# Designing a minibinder against FliE

The target is the flagellar hook-basal body complex protein FliE from Verrucomicrobiota, possibly just one domain of it.

Target sequence: MLEQADQIKQAISANDSLQTSQASATGEAGTSFANMLKSLAQDVSVKSAQAGEAVQGVLAGEGVPLHQAVIAAEEASVSFQLMVEVRNKLLESYQELMRMQV

Starting design, an 88-residue minibinder: MAKKLSKKERRKRLAEALMERFGVDEEGVVVALRFMRLTYKALKGAGLEEYFPDPEEQEELFAETDEEFEKLEKEAKEFVRKLRRERR

This is the structural model for those sequences.
Amino acid sequence: MLEQADQIKQAISANDSLQTSQASATGEAGTSFANMLKSLAQDVSVKSAQAGEAVQGVLAGEGVPLHQAVIAAEEASVSFQLMVEVRNKLLESYQELMRMQV
Amino acid sequence: MAKKLSKKERRKRLAEALMERFGVDEEGVVVALRFMRLTYKALKGAGLEEYFPDPEEQEELFAETDEEFEKLEKEAKEFVRKLRRERR
Repeated sequence: MLEQADQIKQAISANDSLQTSQASATGEAGTSFANMLKSLAQDVSVKSAQAGEAVQGVLAGEGVPLHQAVIAAEEASVSFQLMVEVRNKLLESYQELMRMQV
Repeated sequence: MAKKLSKKERRKRLAEALMERFGVDEEGVVVALRFMRLTYKALKGAGLEEYFPDPEEQEELFAETDEEFEKLEKEAKEFVRKLRRERR
């Protein structure tokens, strides 16, 4: 999980399209949905970075307590799981639509 | 022989599904499309394709260059705007 979190953090950070987007949501439902997606992607990126830094601090002998790395990894894992679930629900709506057209 | 949809048509269907299931306008659909592509690239780069519900379709929907995807976002946005006027 920590290895994967670091790779995901790097990919999300290198690709800032959501952060630099001028696509502020319009309408109340669109605003809440768009903000939720933006927050989720940002949360995964931030928490993955925190987990990666904490793990590296433990491994490099920089005095980082192990419990700090474990907590950071747990937080990154929760955010990651939520991201995957949300992403898959978005795709399920599309897949349902495609099946109904057959 | 299965009906084969172009990438453009598949993205229109994705945009339509997002609009209808989640009640979002065209701007919300654009944000959702960007989120899905960003997370596709992140998961694929990390070797986590096991989390994709349909890997072949993911690649067809999201494996474009950034330039090509931006064009498709604009097309999806206009399509959703048209649907909102026509359906409700």

The binder meets the target through three helices and the loops around them. On helix 1, R13, L14, E16 and A17 cover the target's stretch from S93 to Q101, while L18 and F22 rest against target L90. Helix 2 sets F35 among the target's L37, L40, M83, V86, R87 and L90. Binder T39, and Q58 on helix 3, both hydrogen-bond to target R87.

Every structure and effect described here comes from computational prediction, and binding was never measured. Each candidate applies one or more substitutions to the best design so far.

## 1. G28D

Against the starting design, G28D is predicted to give a better binder. The glycine, early in helix 2, has no lasting contact with the target, whereas aspartate lies against target F33. The added contact may explain the gain, and aspartate also tends to stabilize the first turn of a helix. D28 is carried forward.

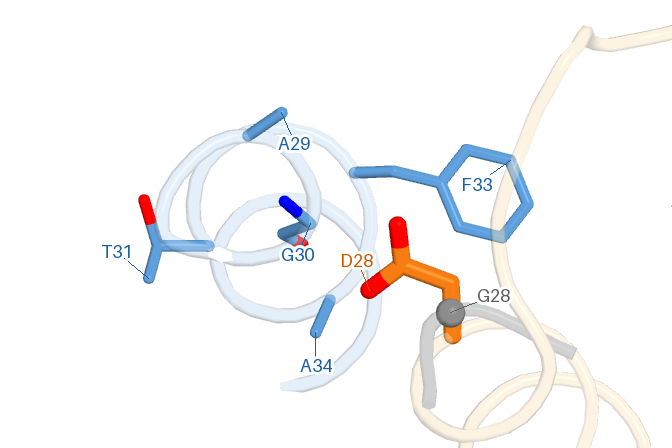
G28D near target T31, F33 and A34, with the old side chain gray, the new one orange and target residues blue. In every panel, a dashed line is a polar contact in that particular model; the text goes by what most predictions agree on, which may be fewer bonds.

## 2. T39D

For this binder, T39D is expected to hinder binding severely. The threonine on helix 2 touches target M83 and hydrogen-bonds to target R87; with aspartate, no reliable complex emerges. A negative charge beside arginine looks attractive, but it probably suits the neighboring methionine poorly, and threonine's methyl group is lost. T39 stays.

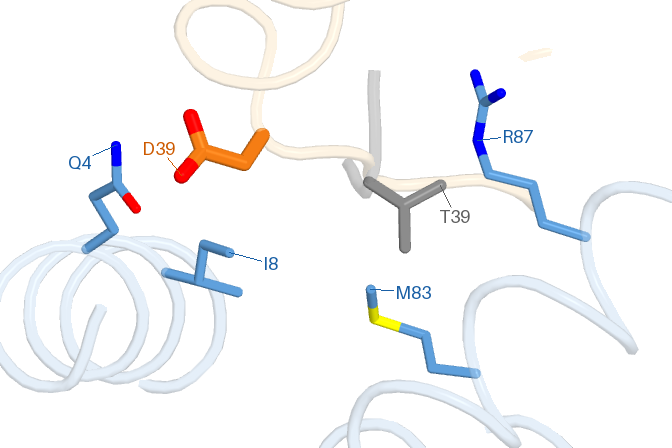
T39D laid onto the earlier pose, near target M83 and R87.

## 3. E27L, A42R and E57M

Put simply, E27L, A42R and E57M together make the modelled binder stick much less tightly. On helix 2, E27 has no regular partner and A42 touches target I8. On helix 3, E57 lies against target Y94 and hydrogen-bonds to target Q95, a bond methionine is ill equipped to keep. The candidate cannot be placed with confidence, and this result cannot single out a cause.

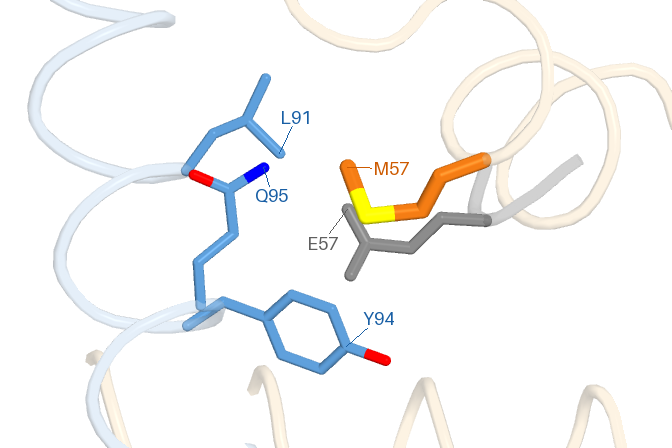
E57M beside target L91, Y94 and Q95.

## 4. Q58V

If Q58V is tested, it is predicted to come out far behind the best design so far. The glutamine reaches from helix 3 to hydrogen-bond with target R87. Valine is shorter, cannot form that bond and is less comfortable in a helix. Any of these could explain why the binder's position becomes uncertain.

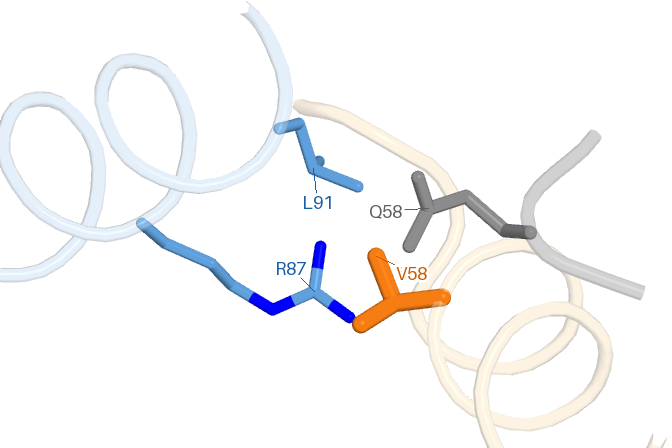
Q58V laid onto the earlier pose, near target R87 and L91.

## 5. R10L

Against the best design so far, R10L leaves a much poorer predicted binder. The arginine on helix 1 only grazes target Y94, and leucine makes no persistent contact. Binder T39 and F52 gain contact with target R87, while binder R13 loses target M98 and binder F35 loses target A41. These small shifts do not readily explain so large a loss.

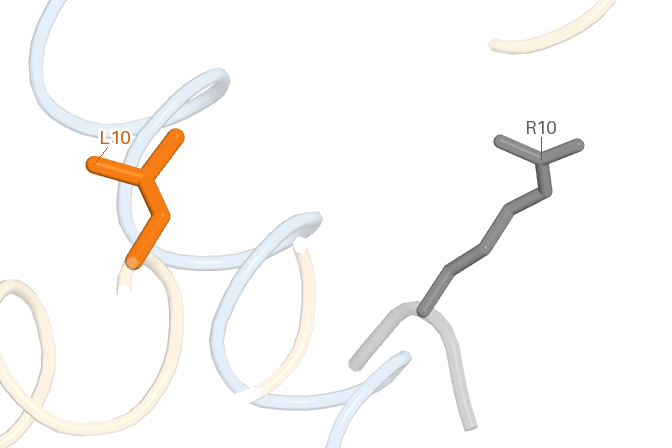
R10L with the old binder laid onto the new pose, and no target residue close enough to draw.

## 6. R10S, E27R and L38M

Together, R10S, E27R and L38M greatly hinder predicted binding. Beforehand, R10 brushes target Y94, E27 has no stable contact, and L38 on helix 2 rests against target I12 and N15. Afterwards there is no trustworthy pose. Removing R10 again accompanies a loss, but either of the other substitutions could contribute.

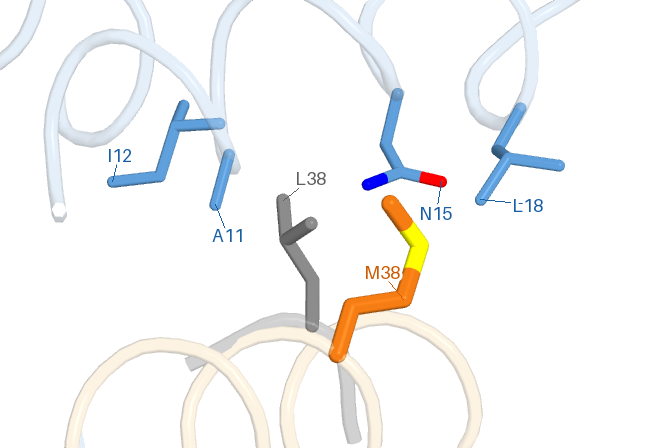
L38M laid onto the earlier pose, near target A11, I12, N15 and L18.

## 7. E27L

E27L alone makes the binder stick far less tightly in the prediction. Although the glutamate has no consistent target contact, replacing it leaves no convincing complex. Contacts do not explain this; the charge may support the start of helix 2 or favor this orientation. E27L could therefore be enough to account for candidate 3, whose other substitutions remain unjudged.

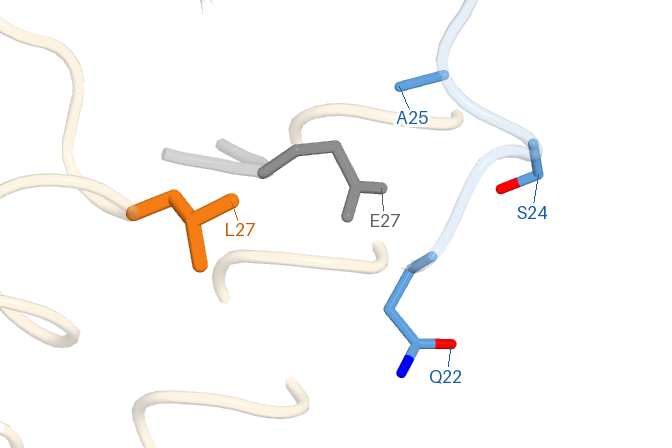
E27L laid onto the earlier pose, near target Q22, S24 and A25.

## 8. E27S, A32Q and F35L

The combination of E27S, A32Q and F35L is expected to finish well behind the best design so far. All are on helix 2. E27 lacks a fixed partner, A32 touches target F33, and F35 fills a largely hydrophobic site that includes target L37, L40, M83, V86 and L90. No dependable pose remains. Leucine may underfill the site and glutamine may crowd target F33, but losing E27 could suffice.

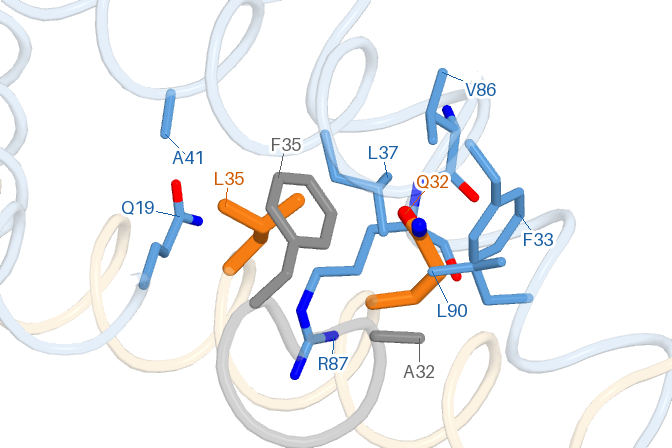
F35L and A32Q laid onto the earlier pose, near target F33, L37, V86, R87 and L90.

## 9. E57D

E57D is predicted to leave a far poorer binder than the best design so far. The glutamate contacts target Y94 and hydrogen-bonds to target Q95, whereas aspartate only skims Q95. The binder shifts: its L5 and R13 lose target M98, and its L14, M19 and L33 find new partners. Since the charge is unchanged, the likely problem is a side chain one carbon too short.

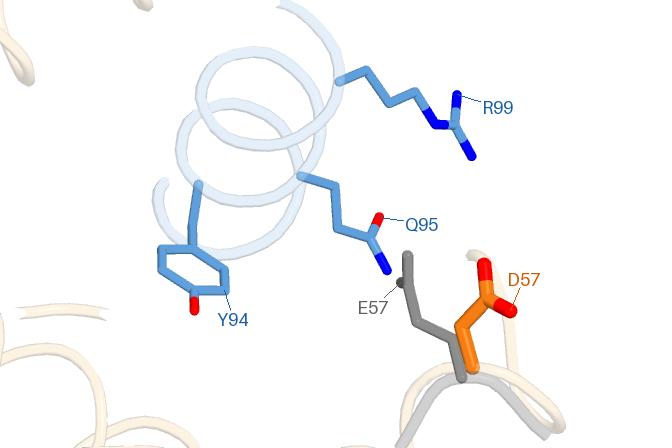
E57D beside target Y94, Q95 and R99.

## 10. M1S, L43I and P53S

For this binder, M1S, L43I and P53S together greatly help predicted binding. At the binder's N-terminus, serine lightly touches target V102, where methionine had no lasting contact. On helix 2, isoleucine keeps leucine's contact with target F80 and adds target M83. In the loop before helix 3, proline's packing against target N88 and L91 gives way to serine's glancing contact with those residues and Q95.

Elsewhere, binder D28, L38 and A42 gain target T31, S21 and L18, respectively. Helix 2 may be seated better, but no single substitution can take the credit. All three are carried forward.

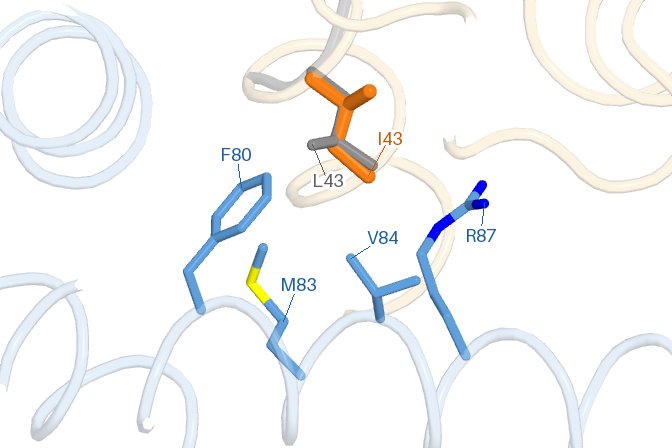
L43I near target F80, M83, V84 and R87, with the old binder laid onto the new pose.

## 11. T39D

Put simply, T39D makes the updated binder stick much less tightly in the model. Here threonine nestles against target M83 and R87 and hydrogen-bonds to the arginine. Aspartate again yields no credible complex, suggesting that the site needs threonine's mix of polar and nonpolar character in both designs.

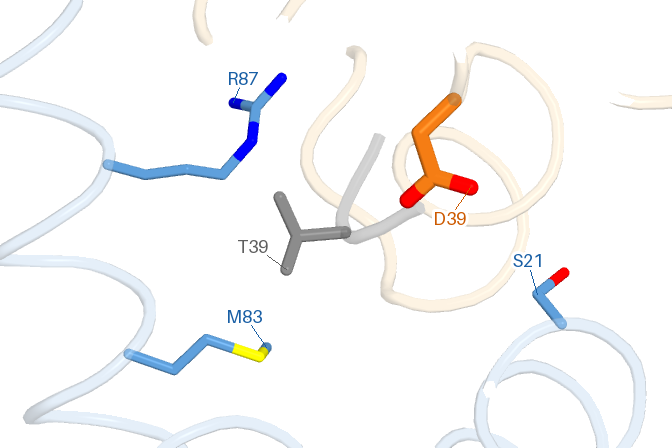
T39D laid onto the earlier pose, near target S21, M83 and R87.

## 12. K41D

If tested, K41D is predicted to fall behind the best design so far. The lysine on helix 2 brushes target S17 and S21, and aspartate keeps neither contact. Nearby, binder A42 loses target L18 and binder A46 loses target S13, while binder E57 switches its hydrogen bond from target Q95 to Y94. The shorter, oppositely charged side chain may loosen this edge of the interface.

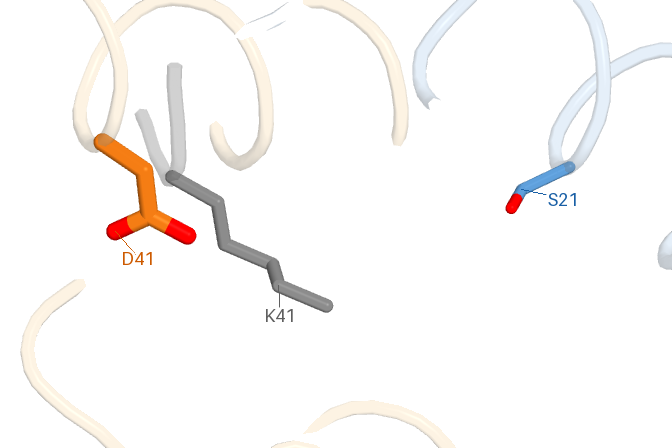
K41D near target S21.

## 13. F62Q

Against the best design so far, F62Q gives a much poorer computed binder. Both side chains make only marginal contact with target R87 from helix 3, yet the pose changes. Binder I43 trades target M83 for V84, and binder Y40 and Q58 pick up target R87 and L91, respectively. The phenylalanine may help hold the binder's own helices in place.

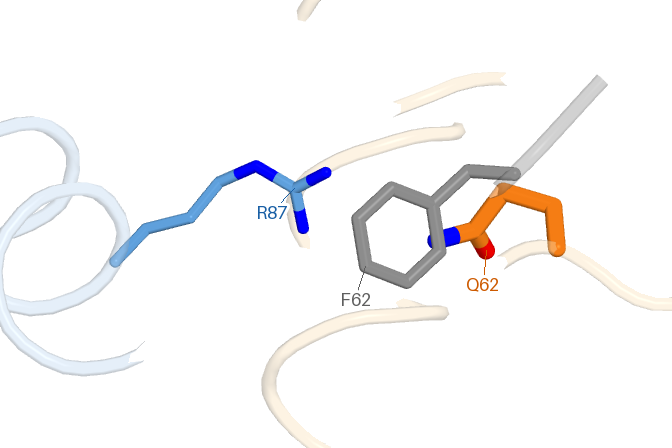
F62Q beside target R87.

## 14. K7R, A42L and A46G

K7R, A42L and A46G together are expected to hinder binding badly. K7 on helix 1 has no regular target contact, while A42 and A46 on helix 2 touch target L18 and S13, respectively. The candidate has no well-defined placement. Glycine removes a methyl group and can weaken a helix, but this comparison cannot separate the substitutions.

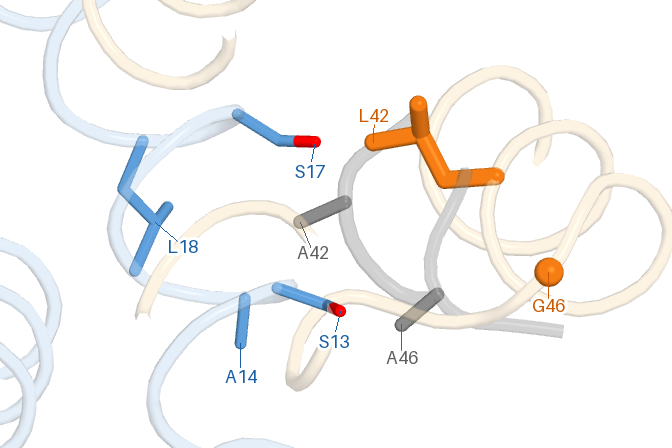
A42L and A46G laid onto the earlier pose, near target S13, A14, S17 and L18.

## 15. A42L

With A42L alone, the binder is predicted to stick about as tightly as before. Leucine exchanges alanine's contact with target L18 for target A11, I12 and M83, while binder L38 loses target S21 and binder A46 loses target S13. Gains and losses appear to cancel, so A42 stays. The loss in candidate 14 thus probably involves K7R or A46G, alone or in combination with the other changes.

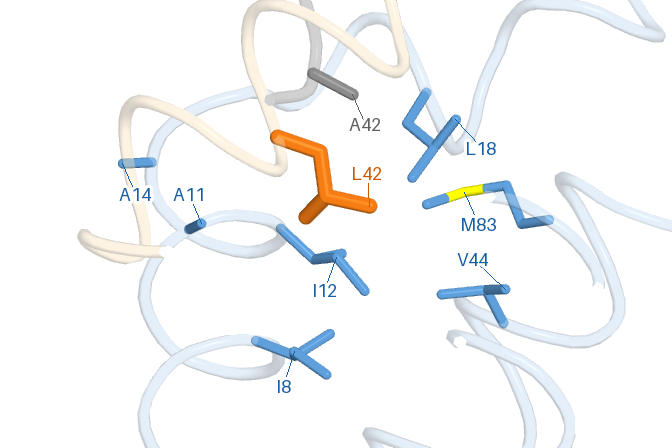
A42L among target A11, I12, L18 and M83.

## 16. L38F, T39D and P55F

Combined, L38F, T39D and P55F are expected to trail the best design so far by a wide margin. The binder moves, and position 38 leaves target L18 and S21 for target I12, F80, M83, V84 and R87. Position 39 gives up target M83 and R87 to touch target A11, forming a backbone-to-backbone hydrogen bond. Position 55 on helix 3 has no lasting contact either way. The new contacts apparently do not compensate, and T39D is already costly alone.

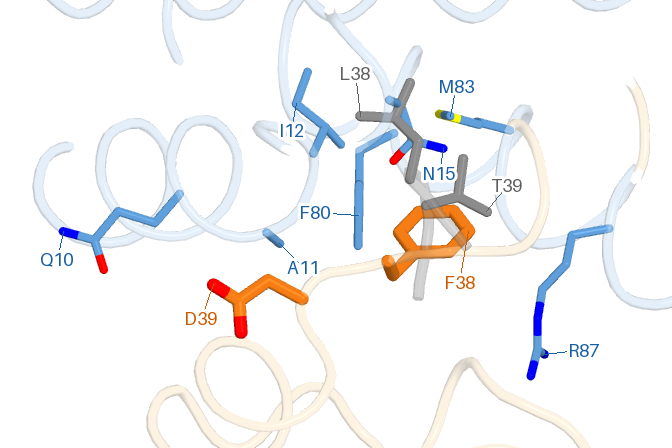
L38F and T39D near target A11, I12, F80, M83 and R87, with the old binder laid onto the new pose.

## 17. L18I, L38F and T39D

Against the best design so far, L18I, L38F and T39D leave a far poorer predicted binder. Beforehand, binder L18 on helix 1 meets target L90, binder L38 meets target L18 and S21, and binder T39 engages target M83 and R87. No reliable arrangement survives. T39D could explain this by itself, so little is learned about the other two.

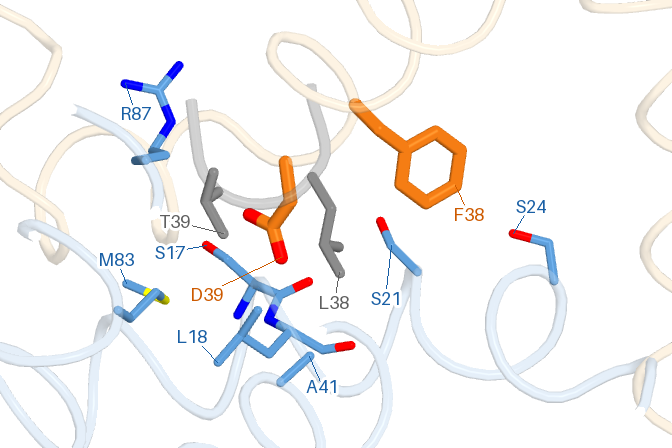
L38F and T39D laid onto the earlier pose, near target L18, S21, M83 and R87.

## The overall best design

Candidate 10 is the overall best, carrying M1S, G28D, L43I and P53S. Its interface is modelled with confidence, and it is predicted to bind far better than the starting design.

Final sequence: SAKKLSKKERRKRLAEALMERFGVDEEDVVVALRFMRLTYKAIKGAGLEEYFSDPEEQEELFAETDEEFEKLEKEAKEFVRKLRRERR

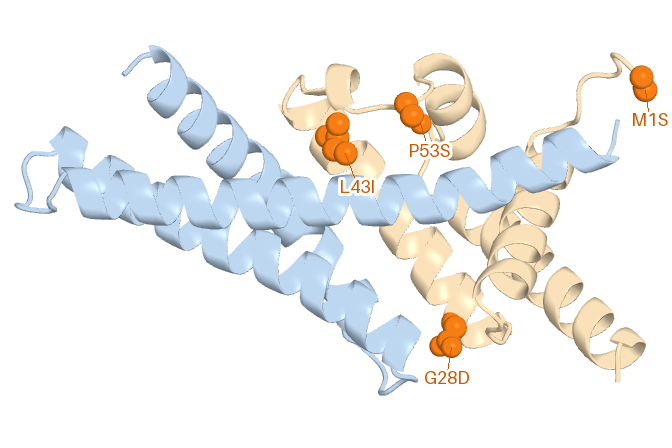
The final complex, with the target pale blue, the binder pale orange and side chains that differ from the start as orange spheres.

## What FliE wants from a binder

The predictions favor a hydrophobic core built around helix 2. Binder F35 fills the site bounded by target L37, L40, M83, V86 and L90. Binder L18, F22 and M36 add cover over target L90, binder I43 meets target F80 and M83, and binder L14, A17 and L61 surround target Y94. Most of this is inferred from the modelled contacts, since none of these positions was varied alone.

Around that core, the predictions favor polar side chains of the right shape and reach: binder T39 and Q58 for target R87, and binder E57 for target Y94 and Q95. Aspartate is preferred to glycine at binder position 28, beside target T31 and F33. S1, I43 and S53 are supported only as a set, and position 42 accepts alanine or leucine.

The predictions argue against aspartate at binder positions 39, 41 and 57, and valine at 58. They also favor keeping binder R10, E27 and F62, which make little or no contact with the target yet are costly to replace.